# Exploring a minibinder for an RNase H type-1 domain-containing protein

The target is an RNase H type-1 domain-containing protein.

Target sequence: MAEVTQVRPDLQDAALPNSELVWYTDGSSFVIDGVRRAGTAVVDQGGNIIWSASLSPGTSAQKAELIALAEALEPAEGRRVTVYTDSRYAFGTVHVHGAIYRERGFVTAEGKALRNLPEVRRLLMAVQMPRAVAVVHIPGHQFAQTPEAEGNR

Starting binder: SERARELRRMIARLSRPDAMSPEERRELIKKLRRFLKDNADDPSISPRLRVRGPKMIIAFVMEEMEARRRRQ

Backbone model:
């Protein structure tokens, strides 16, 4: 079924050739002294901060990743935007799973409620807002000792 | 290219935040931002290297937000 392959027919997984906006987003969650902390940020190619926020204590890494991508897409309403994320989970949500989630009413194939449903719904709405959109995955985590990480120096 | 090497050097320094003072780190971030603006179109900087600059700035922003929260 054609409509279940993408959340919008023109969604790209590589940079737009004529982007007005080229933004980078990240969301992270970590535990310090027994307290889970999380945050998000969006910056452009020149390093200007487009958005940043501290998230509620207890926010998981997956929630932070979904929120971060949504926060990059929402302010791009009506614009041509390429957004880079290092989250395979957020990338997969918009490119692989999102159309089926919407078609099925936001349940798994087994009929169970989706994990992180509010954040998934927000993200899938946000991806509709730009005039043209690419969500591009960049690998975020490599061990410091990998030859590629060392060779970039 | 020389511009790619310069970017790698800044990223390498920023990857060791405990090796410089908070003031030195802030100044290096300002240099990185200026560099990214001035060299946005440079084809000698690979796409893979190019994305590392904004990622370092994001990390810095999130660390600054956390530090301010702890002080209050």
């Amino acid at each position: 079924m054609a409509e279940v392959t993408q959340v919008r027919p023109d969604l790209q997984d590589a940079a737009l050739p004529n982007s007005e906006l080229v933004w980078y987003t990240d969301g992270s969650s970590f535990v310090i002294d027994g307290v889970r902390r999380a945050g998000t940020a969006v910056v452009d190619q020149g390093g200007n901060i487009i958005w940043s926020a501290s998230l509620s204590p207890g926010t998981s890494a997956q929630k932070a990743e979904l929120i971060a991508l949504a926060e990059a897409l929402e302010p791009a309403e009506g614009r041509r935007v390429t957004v880079y994320t290092d989250s395979r989970y957020a990338f997969g949500t918009v490119h692989v799973h999102g159309a089926i989630y919407r078609e099925r009413g936001f349940v798994t194939a087994e009929g169970k409620a989706l994990r992180n449903l509010p954040e998934v719904r927000r993200l899938l709405m946000a991806v509709q807002m730009p005039r043209a959109v690419a969500v591009v995955h960049i690998p975020g985590h490599q061990f410091a000792q990998t030859p590629e990480a060392e060779g970039n120096r | 290219s020389e511009r790619a090497r310069e970017l790698r050097r800044m990223i390498a320094r920023l990857s060791r935040p405990d090796a410089m003072s908070p003031e030195e780190r802030r100044e290096l971030i300002k240099k990185l931002r200026r560099f990214l603006k001035d060299n946005a179109d440079d084809p000698s900087i690979s796409p893979r290297l190019r994305v590392r600059g904004p990622k370092m700035i994001i990390a810095f922003v999130m660390e600054e937000m956390e530090a301010r929260r702890r002080r209050q």

All structures here are modeled, and every effect on binding is a prediction rather than a measurement.

## Arg8Phe/Ile57Val/Arg70Leu

Q: In the starting binder, Arg8 in helix 1 has no steady target contact. In helix 3, Ile57 rests on target Gly47, and Arg70 lies near the like-charged target Arg37. How does Arg8Phe/Ile57Val/Arg70Leu fare?

A: It is predicted to impair binding. The mutant has no reliable placement on the target, so contacts cannot explain why. The start remains the working design.

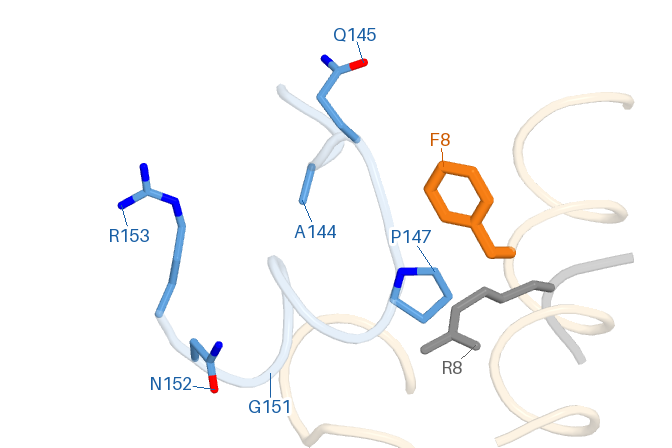
Arg8Phe, with the old side chain gray, the new one orange, and target residues including Gln145, Pro147 and Arg153 blue. Dashes in these pictures mark polar contacts in a single prediction; the discussion ignores those that don't recur across predictions.

## Ile57Val/Met65Val/Arg70Ala

Q: Met65 in helix 3 lies against target Ala53. What if it is shortened along with Ile57 and Arg70, the neighbors of target Gly47 and Arg37?

A: Predicted affinity is lower, and the binding position is uncertain. Both mutants so far share Ile57Val, which casts suspicion on that replacement without isolating it.

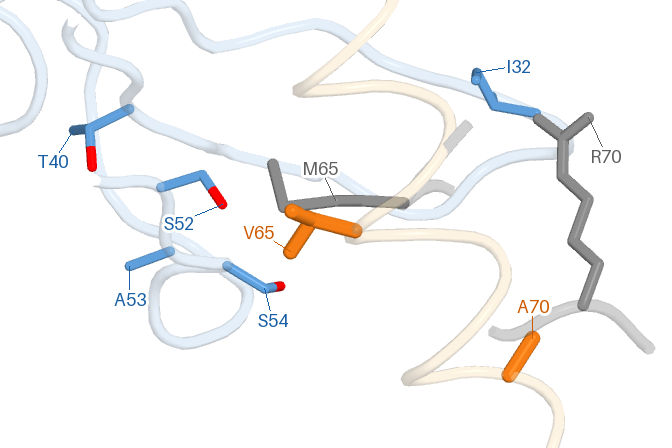
Met65Val and Arg70Ala, with target Ile32, Ser52 and Ala53.

## Arg16Lys

Q: Arg16 sits in a binder loop without a steady target partner. Does lysine make a difference?

A: Predicted affinity is essentially unchanged, and the replacement is not kept. Lys16 preserves the charge and also finds no partner, which probably explains the tie.

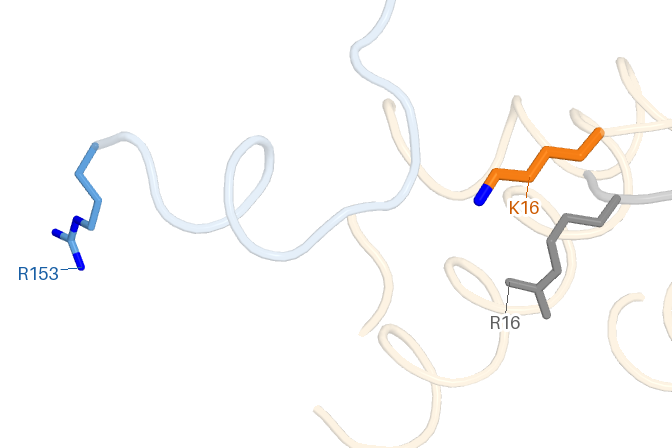
Arg16Lys, with target Arg153.

## Leu36Val/Val61Ala/Glu66Lys

Q: Leu36 in helix 2 touches target Gly46. In helix 3, Val61 meets target Ile49, and Glu66 forms a salt bridge with target Arg37. What follows from shrinking the first two and reversing the third's charge?

A: The combination is computed to be strongly unfavorable, and no dependable complex emerges. Reduced packing and repulsion from target Arg37 are both plausible causes.

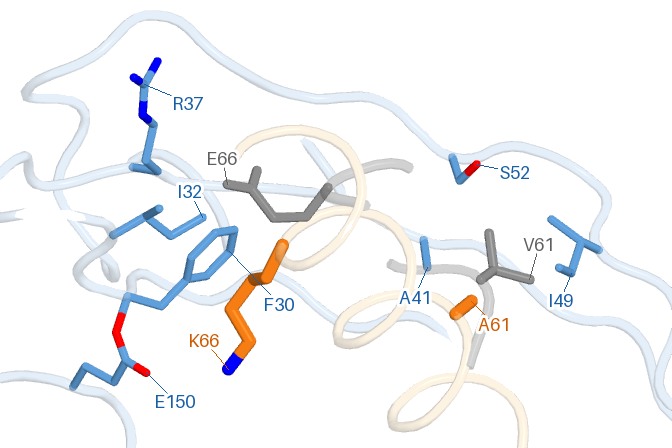
Glu66Lys and Val61Ala, with target Phe30, Arg37 and Ile49.

## Lys55Glu/Met65Glu

Q: Lys55 in helix 3 makes a salt bridge with target Asp86, while Met65 contacts target Ala53. How does glutamate do at both positions?

A: This mutant comes out behind in the prediction, with no trustworthy arrangement on the target. Glu55 may repel target Asp86, and burying Glu65 could mean costly loss of its surrounding water.

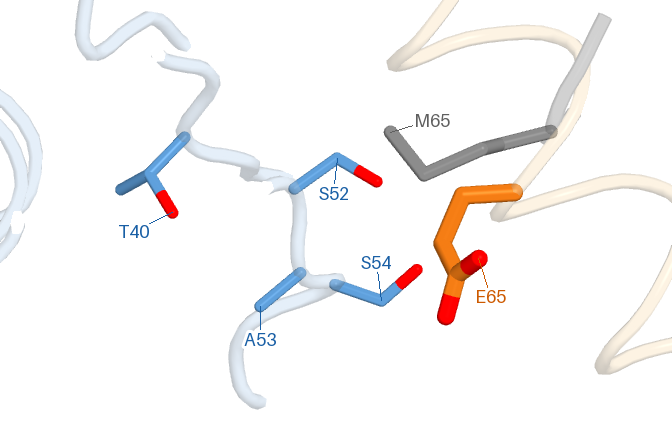
Met65Glu, with target Ser52, Ala53 and Ser54.

## Asp18Arg/Val51Ala/Arg52Glu

Q: Val51 in helix 3 sits against target Tyr24 and Ile138. Neither its neighbor Arg52 nor loop residue Asp18 steadily touches the target. What does Asp18Arg/Val51Ala/Arg52Glu do?

A: It is predicted to improve binding and becomes the working design. Ala51 retains target Tyr24, and the reversed charges have no steady partners. Binder Arg70 no longer sits near target Arg37, perhaps easing repulsion, but that also happens with the neutral Arg16Lys. The contacts leave the gain unexplained.

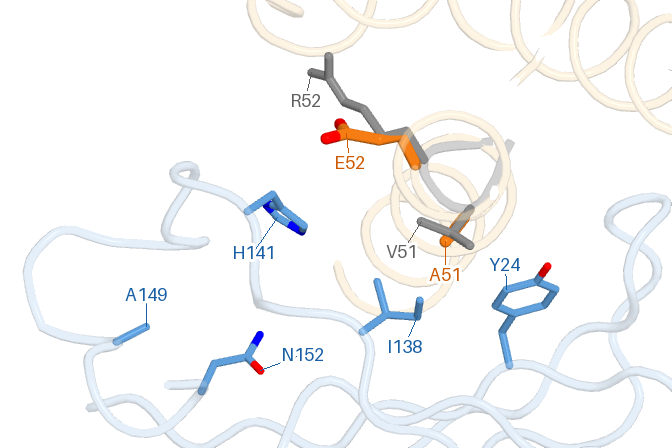
Val51Ala and Arg52Glu, with target Tyr24, Ile138 and His141.

## Leu36Ala/Lys55Asn/Ala59Gly

Q: Leu36 meets target Gly46, Lys55 pairs with target Asp86, and Ala59 in helix 3 has no steady partner. What if all three become smaller?

A: Predicted affinity is much lower, and the binder cannot be placed with confidence. Alanine offers less packing surface, asparagine cannot form a salt bridge, and glycine tends to loosen helices. Any of these could contribute.

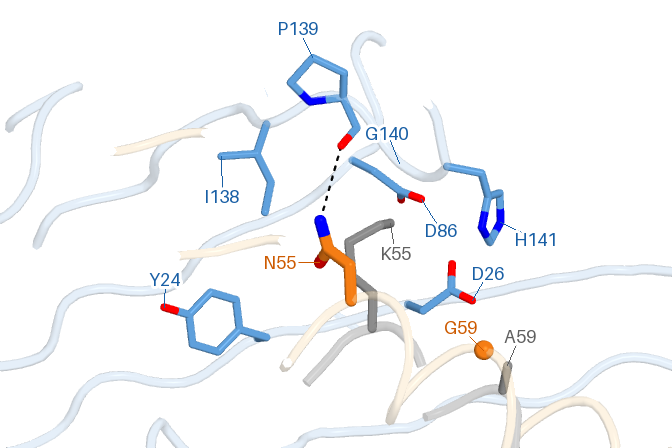
Lys55Asn and Ala59Gly, with target Asp26, Asp86 and Ile138.

## Met62Val

Q: Met62 in helix 3 lies across target Asp26, Gly39 and Thr40. How does valine compare?

A: The replacement is computed to be favorable and is carried forward. Val62 keeps target Gly39 and Thr40 and adds Phe30, while binder Glu66 and Arg69 now reach target Ser54. A compact side chain probably lets the helix settle more snugly against the target's strands.

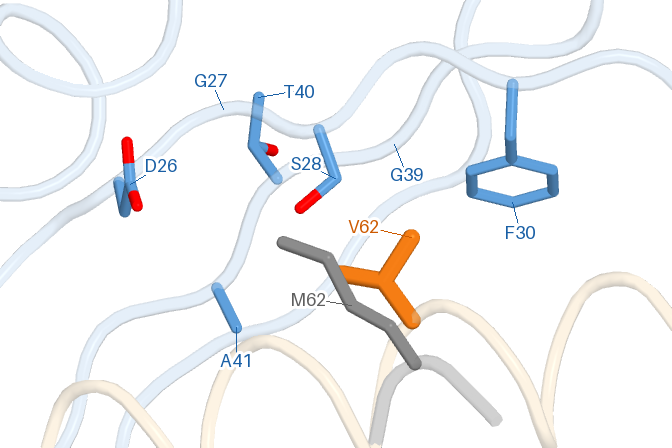
Met62Val, with target Phe30, Gly39 and Thr40.

## Ala59Arg/Ala67Tyr

Q: Neither Ala59 nor Ala67 in helix 3 makes a lasting target contact. What comes of placing arginine and tyrosine there?

A: The mutant comes out ahead in the prediction and becomes the working design. Tyr67 grazes target Ile32, while Arg59 has no steady partner in this model. Binder Arg48 gains a hydrogen bond to the backbone of target Pro139, and binder Glu63 meets target Phe30, so the benefit may be indirect.

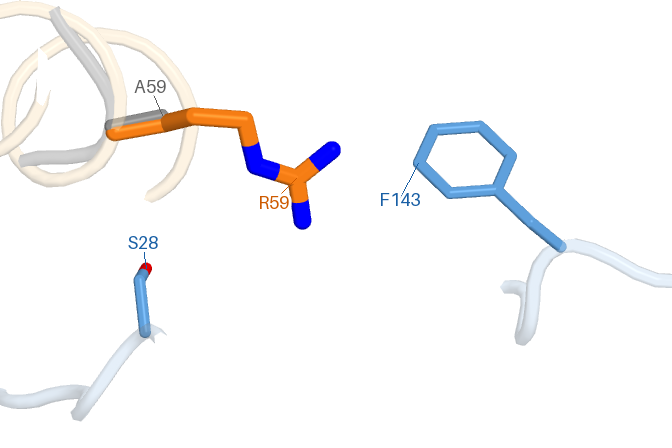
Ala59Arg, with target Ser28 and Phe143.

## Lys37Ser/Pro54Lys

Q: Lys37 in helix 2 touches target Gly46, and Pro54 in helix 3 rests on target Tyr24 and Val43. What is the effect of Lys37Ser/Pro54Lys?

A: The pair is predicted to impair binding severely. Lys54 keeps proline's partners and adds a hydrogen bond to the backbone of target Gln45. However, Ser37 only brushes target Gly46, and binder Arg48 loses its bond to target Pro139. The long lysine may disturb a fit that suits compact, rigid proline.

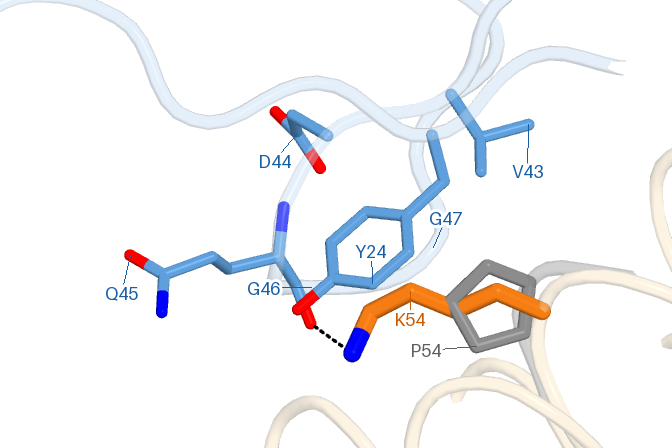
Pro54Lys, with target Tyr24, Val43 and Gln45.

## Arg16Asn/Leu36Val/Glu66Leu

Q: In the working design, Arg16 pairs with target Glu150, and Leu36 touches target Gly46. Glu66 contacts target Phe30, Arg37 and Ser54. How does Arg16Asn/Leu36Val/Glu66Leu compare?

A: It comes out level in the prediction and is not adopted. The salt bridges from positions 16 and 66 disappear, but Val36 keeps its contact, and Leu66 lies against target Phe30, Arg37, Ala38 and Ser54. Nonpolar packing may offset the lost polar interactions.

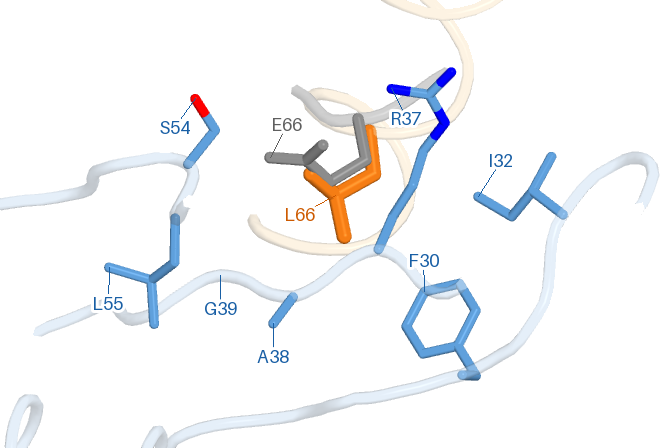
Glu66Leu, with target Phe30, Arg37, Ala38 and Ser54.

## Arg33Leu/Val62Ala/Arg70Lys

Q: Arg33 in helix 2 hydrogen-bonds to the backbone of target Gly47. Val62 covers target Phe30, Gly39 and Thr40, and Arg70 now meets target Ile32 and Asp33. What do leucine, alanine and lysine do in their places?

A: Together they are computed to be unfavorable. The binder shifts, Leu33 lacks the hydrogen bond, and Ala62 leaves target Gly39 and Thr40, although Lys70 keeps a salt bridge with target Asp33. Weaker anchoring at 33 or 62 may let the binder slide.

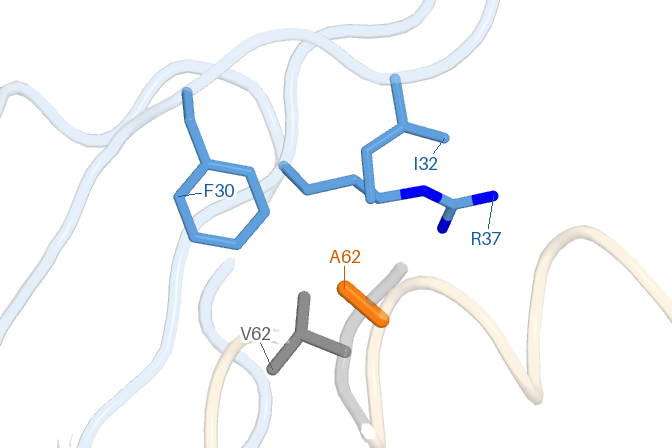
Val62Ala, with the old binder overlaid on the new pose, and target Phe30, Ile32 and Arg37.

## Ser15Arg/Ile58Val/Arg70Ala

Q: Ser15 in helix 1 has no steady partner. Ile58 in helix 3 sits on target Tyr24, Thr25, Asp26, Ala41 and Val43, and Arg70 forms a salt bridge with target Asp33. How does Ser15Arg/Ile58Val/Arg70Ala fare?

A: Predicted affinity is higher, making this the working design. Val58 keeps those partners and adds target Val42, Ala70 touches target Ile32 and Arg37, and Arg15 skims target Gln142. Binder Lys55 gains a hydrogen bond to the backbone of target Pro139. Smaller side chains may seat the helix better, though no single replacement can be credited.

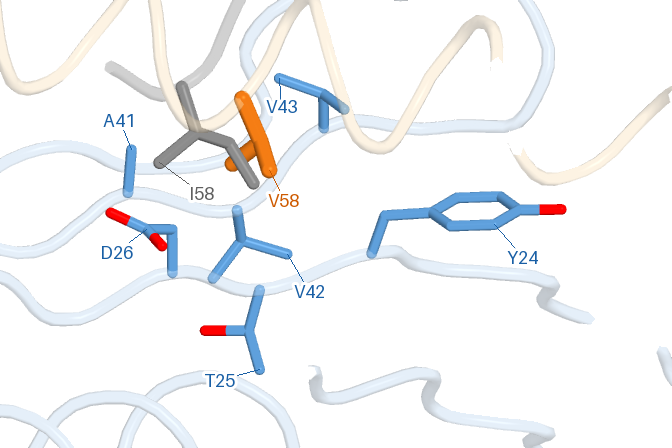
Ile58Val, with target Tyr24, Asp26, Ala41, Val42 and Val43.

## Leu36Val/Met65Phe/Ala70Gln

Q: Leu36 contacts target Gly46, Met65 lies on target Ser52 and Ala53, and Ala70 meets target Ile32 and Arg37. What if the first shrinks and the others grow?

A: The mutant comes out far behind in the prediction. Val36 holds its contact, Phe65 lies on target Ala53 and Ser54, and Gln70 hydrogen-bonds to target Asp33. Binder Arg59 loses a hydrogen bond it makes to target Ser28 in the working design. Since Leu36Val also appears in a neutral mutant, added bulk at 65 or 70 seems the likelier cause.

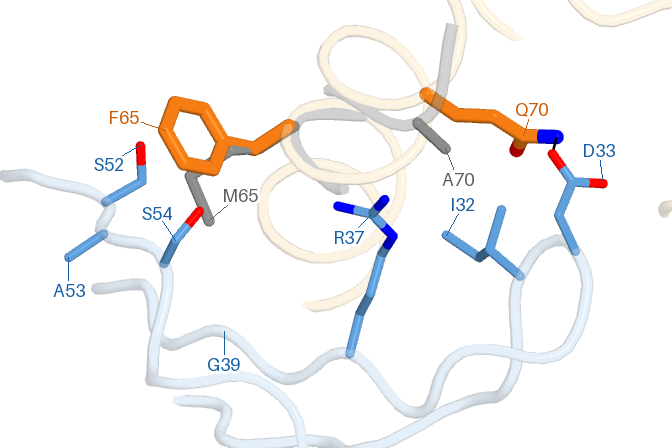
Met65Phe and Ala70Gln, with target Ile32, Asp33, Ala53 and Ser54.

## Pro54Lys/Arg69Ala

Q: Pro54 now touches target Tyr24 and Gln45. Arg69 in helix 3 hydrogen-bonds to target Ser54 but lies near the positive target Arg37. What does Pro54Lys/Arg69Ala do?

A: It is predicted to impair binding. Lys54 again bonds to the backbone of target Gln45, and Ala69 scarcely reaches the target. Binder Leu36 and Ile57 lose target Gly46 and Gly47, suggesting that lysine disrupts the fit around this loop.

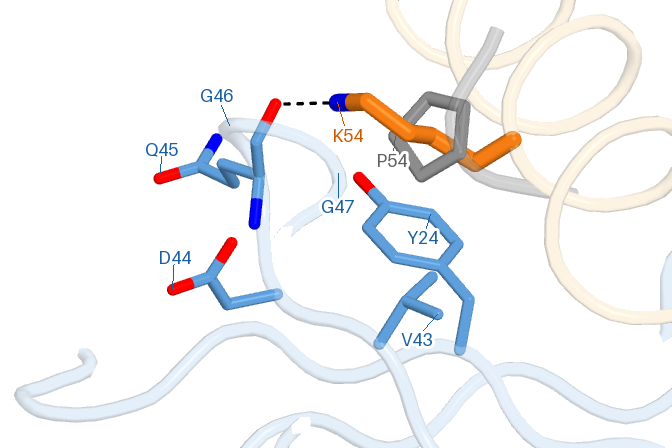
Pro54Lys, with target Tyr24, Gln45, Gly46 and Gly47.

## Lys37Ser/Pro54Lys/Glu66Ile

Q: Lys37 now lacks a steady partner, Pro54 meets target Tyr24 and Gln45, and Glu66 contacts target Phe30, Ala38 and Ser54. How do serine, lysine and isoleucine compare?

A: The set is computed to be highly unfavorable. Ser37 stays unengaged, and Ile66 packs against target Phe30 and Arg37 through Gly39 but cannot hydrogen-bond to target Ser54. Lys54 bonds to target Gln45 while binder Leu36 and Ile57 again lose their contacts, which points toward Pro54Lys as a contributor.

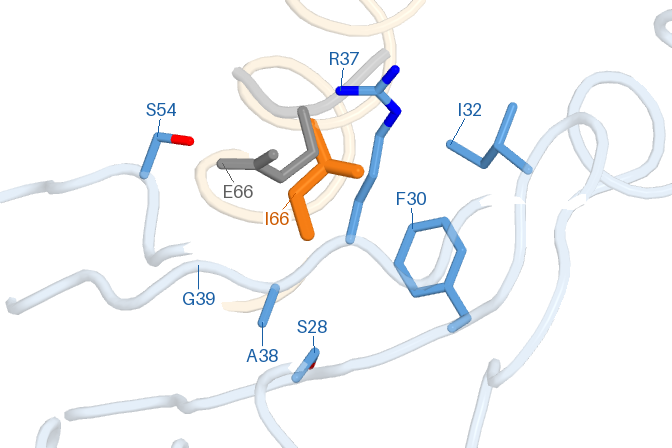
Glu66Ile, with target Phe30, Arg37, Ala38 and Gly39.

## Glu52Ala/Ala70Ser

Q: Glu52 in helix 3 only just reaches target Ile138, and Ala70 rests on target Ile32 and Arg37. What changes with Glu52Ala/Ala70Ser?

A: Predicted affinity is about the same, so the working design stays. Ala52 has no steady contact, and Ser70 keeps alanine's partners. Binder Lys55 trades its bond to target Pro139 for a salt bridge with target Asp86, possibly an even exchange.

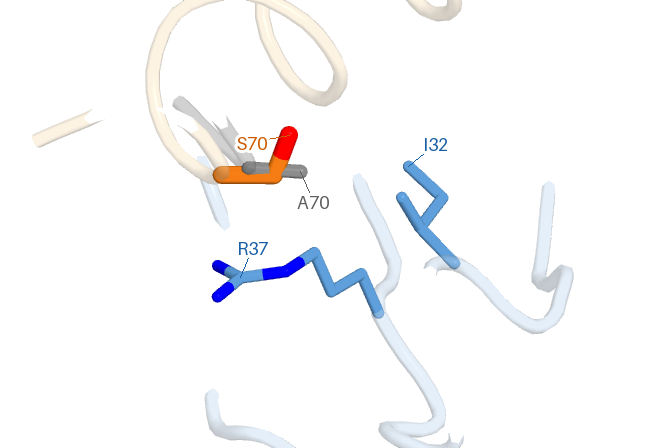
Ala70Ser, with target Ile32 and Arg37.

## The final design and what the target favors

The best design carries Ser15Arg/Asp18Arg/Val51Ala/Arg52Glu/Ile58Val/Ala59Arg/Met62Val/Ala67Tyr/Arg70Ala. It comes out far ahead of the start in the prediction, with a confidently modeled interface.

Final binder: SERARELRRMIARLRRPRAMSPEERRELIKKLRRFLKDNADDPSISPRLRAEGPKMIVRFVVEEMEYRRARQ

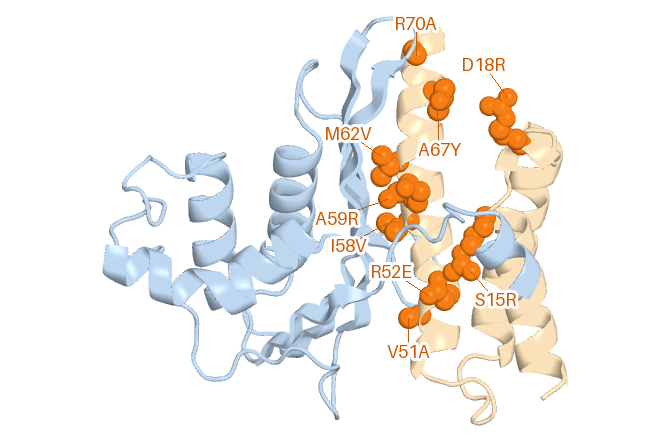
The final complex, with the target pale blue, the binder pale orange, and side chains that differ from the start as orange spheres.

The predictions favor a helix that lays compact nonpolar side chains across the target's strands. Binder Val58, Val61 and Val62 form the center, covering a surface that includes target Tyr24, Phe30, Gly39 through Val43, and Ile49. Valine at 62 has the clearest support, because its predicted gain comes from a lone replacement. Small residues suffice at the flanking positions 51 and 70.

Around this center, the favored design supplies positive charges and hydrogen bonds. Arg59 pairs with target Asp26 and Asp86, Lys55 bonds to the target backbone at Pro139 and Gly140, and Arg33 does so at Gly47. Glu66 and Arg69 engage target Ser54, although leucine appears tolerable at 66.

The predictions also favor keeping Pro54, Ile57 and a branched nonpolar residue at 36 beside the target's Gln45 to Gly47 loop, and flexible Met65 over target Ala53. They argue against lysine at 54 or 66, loss of the positive charge at 33 or 55, and trimming 61 or 62 to alanine, though each of these cautions rests on mutants with several replacements.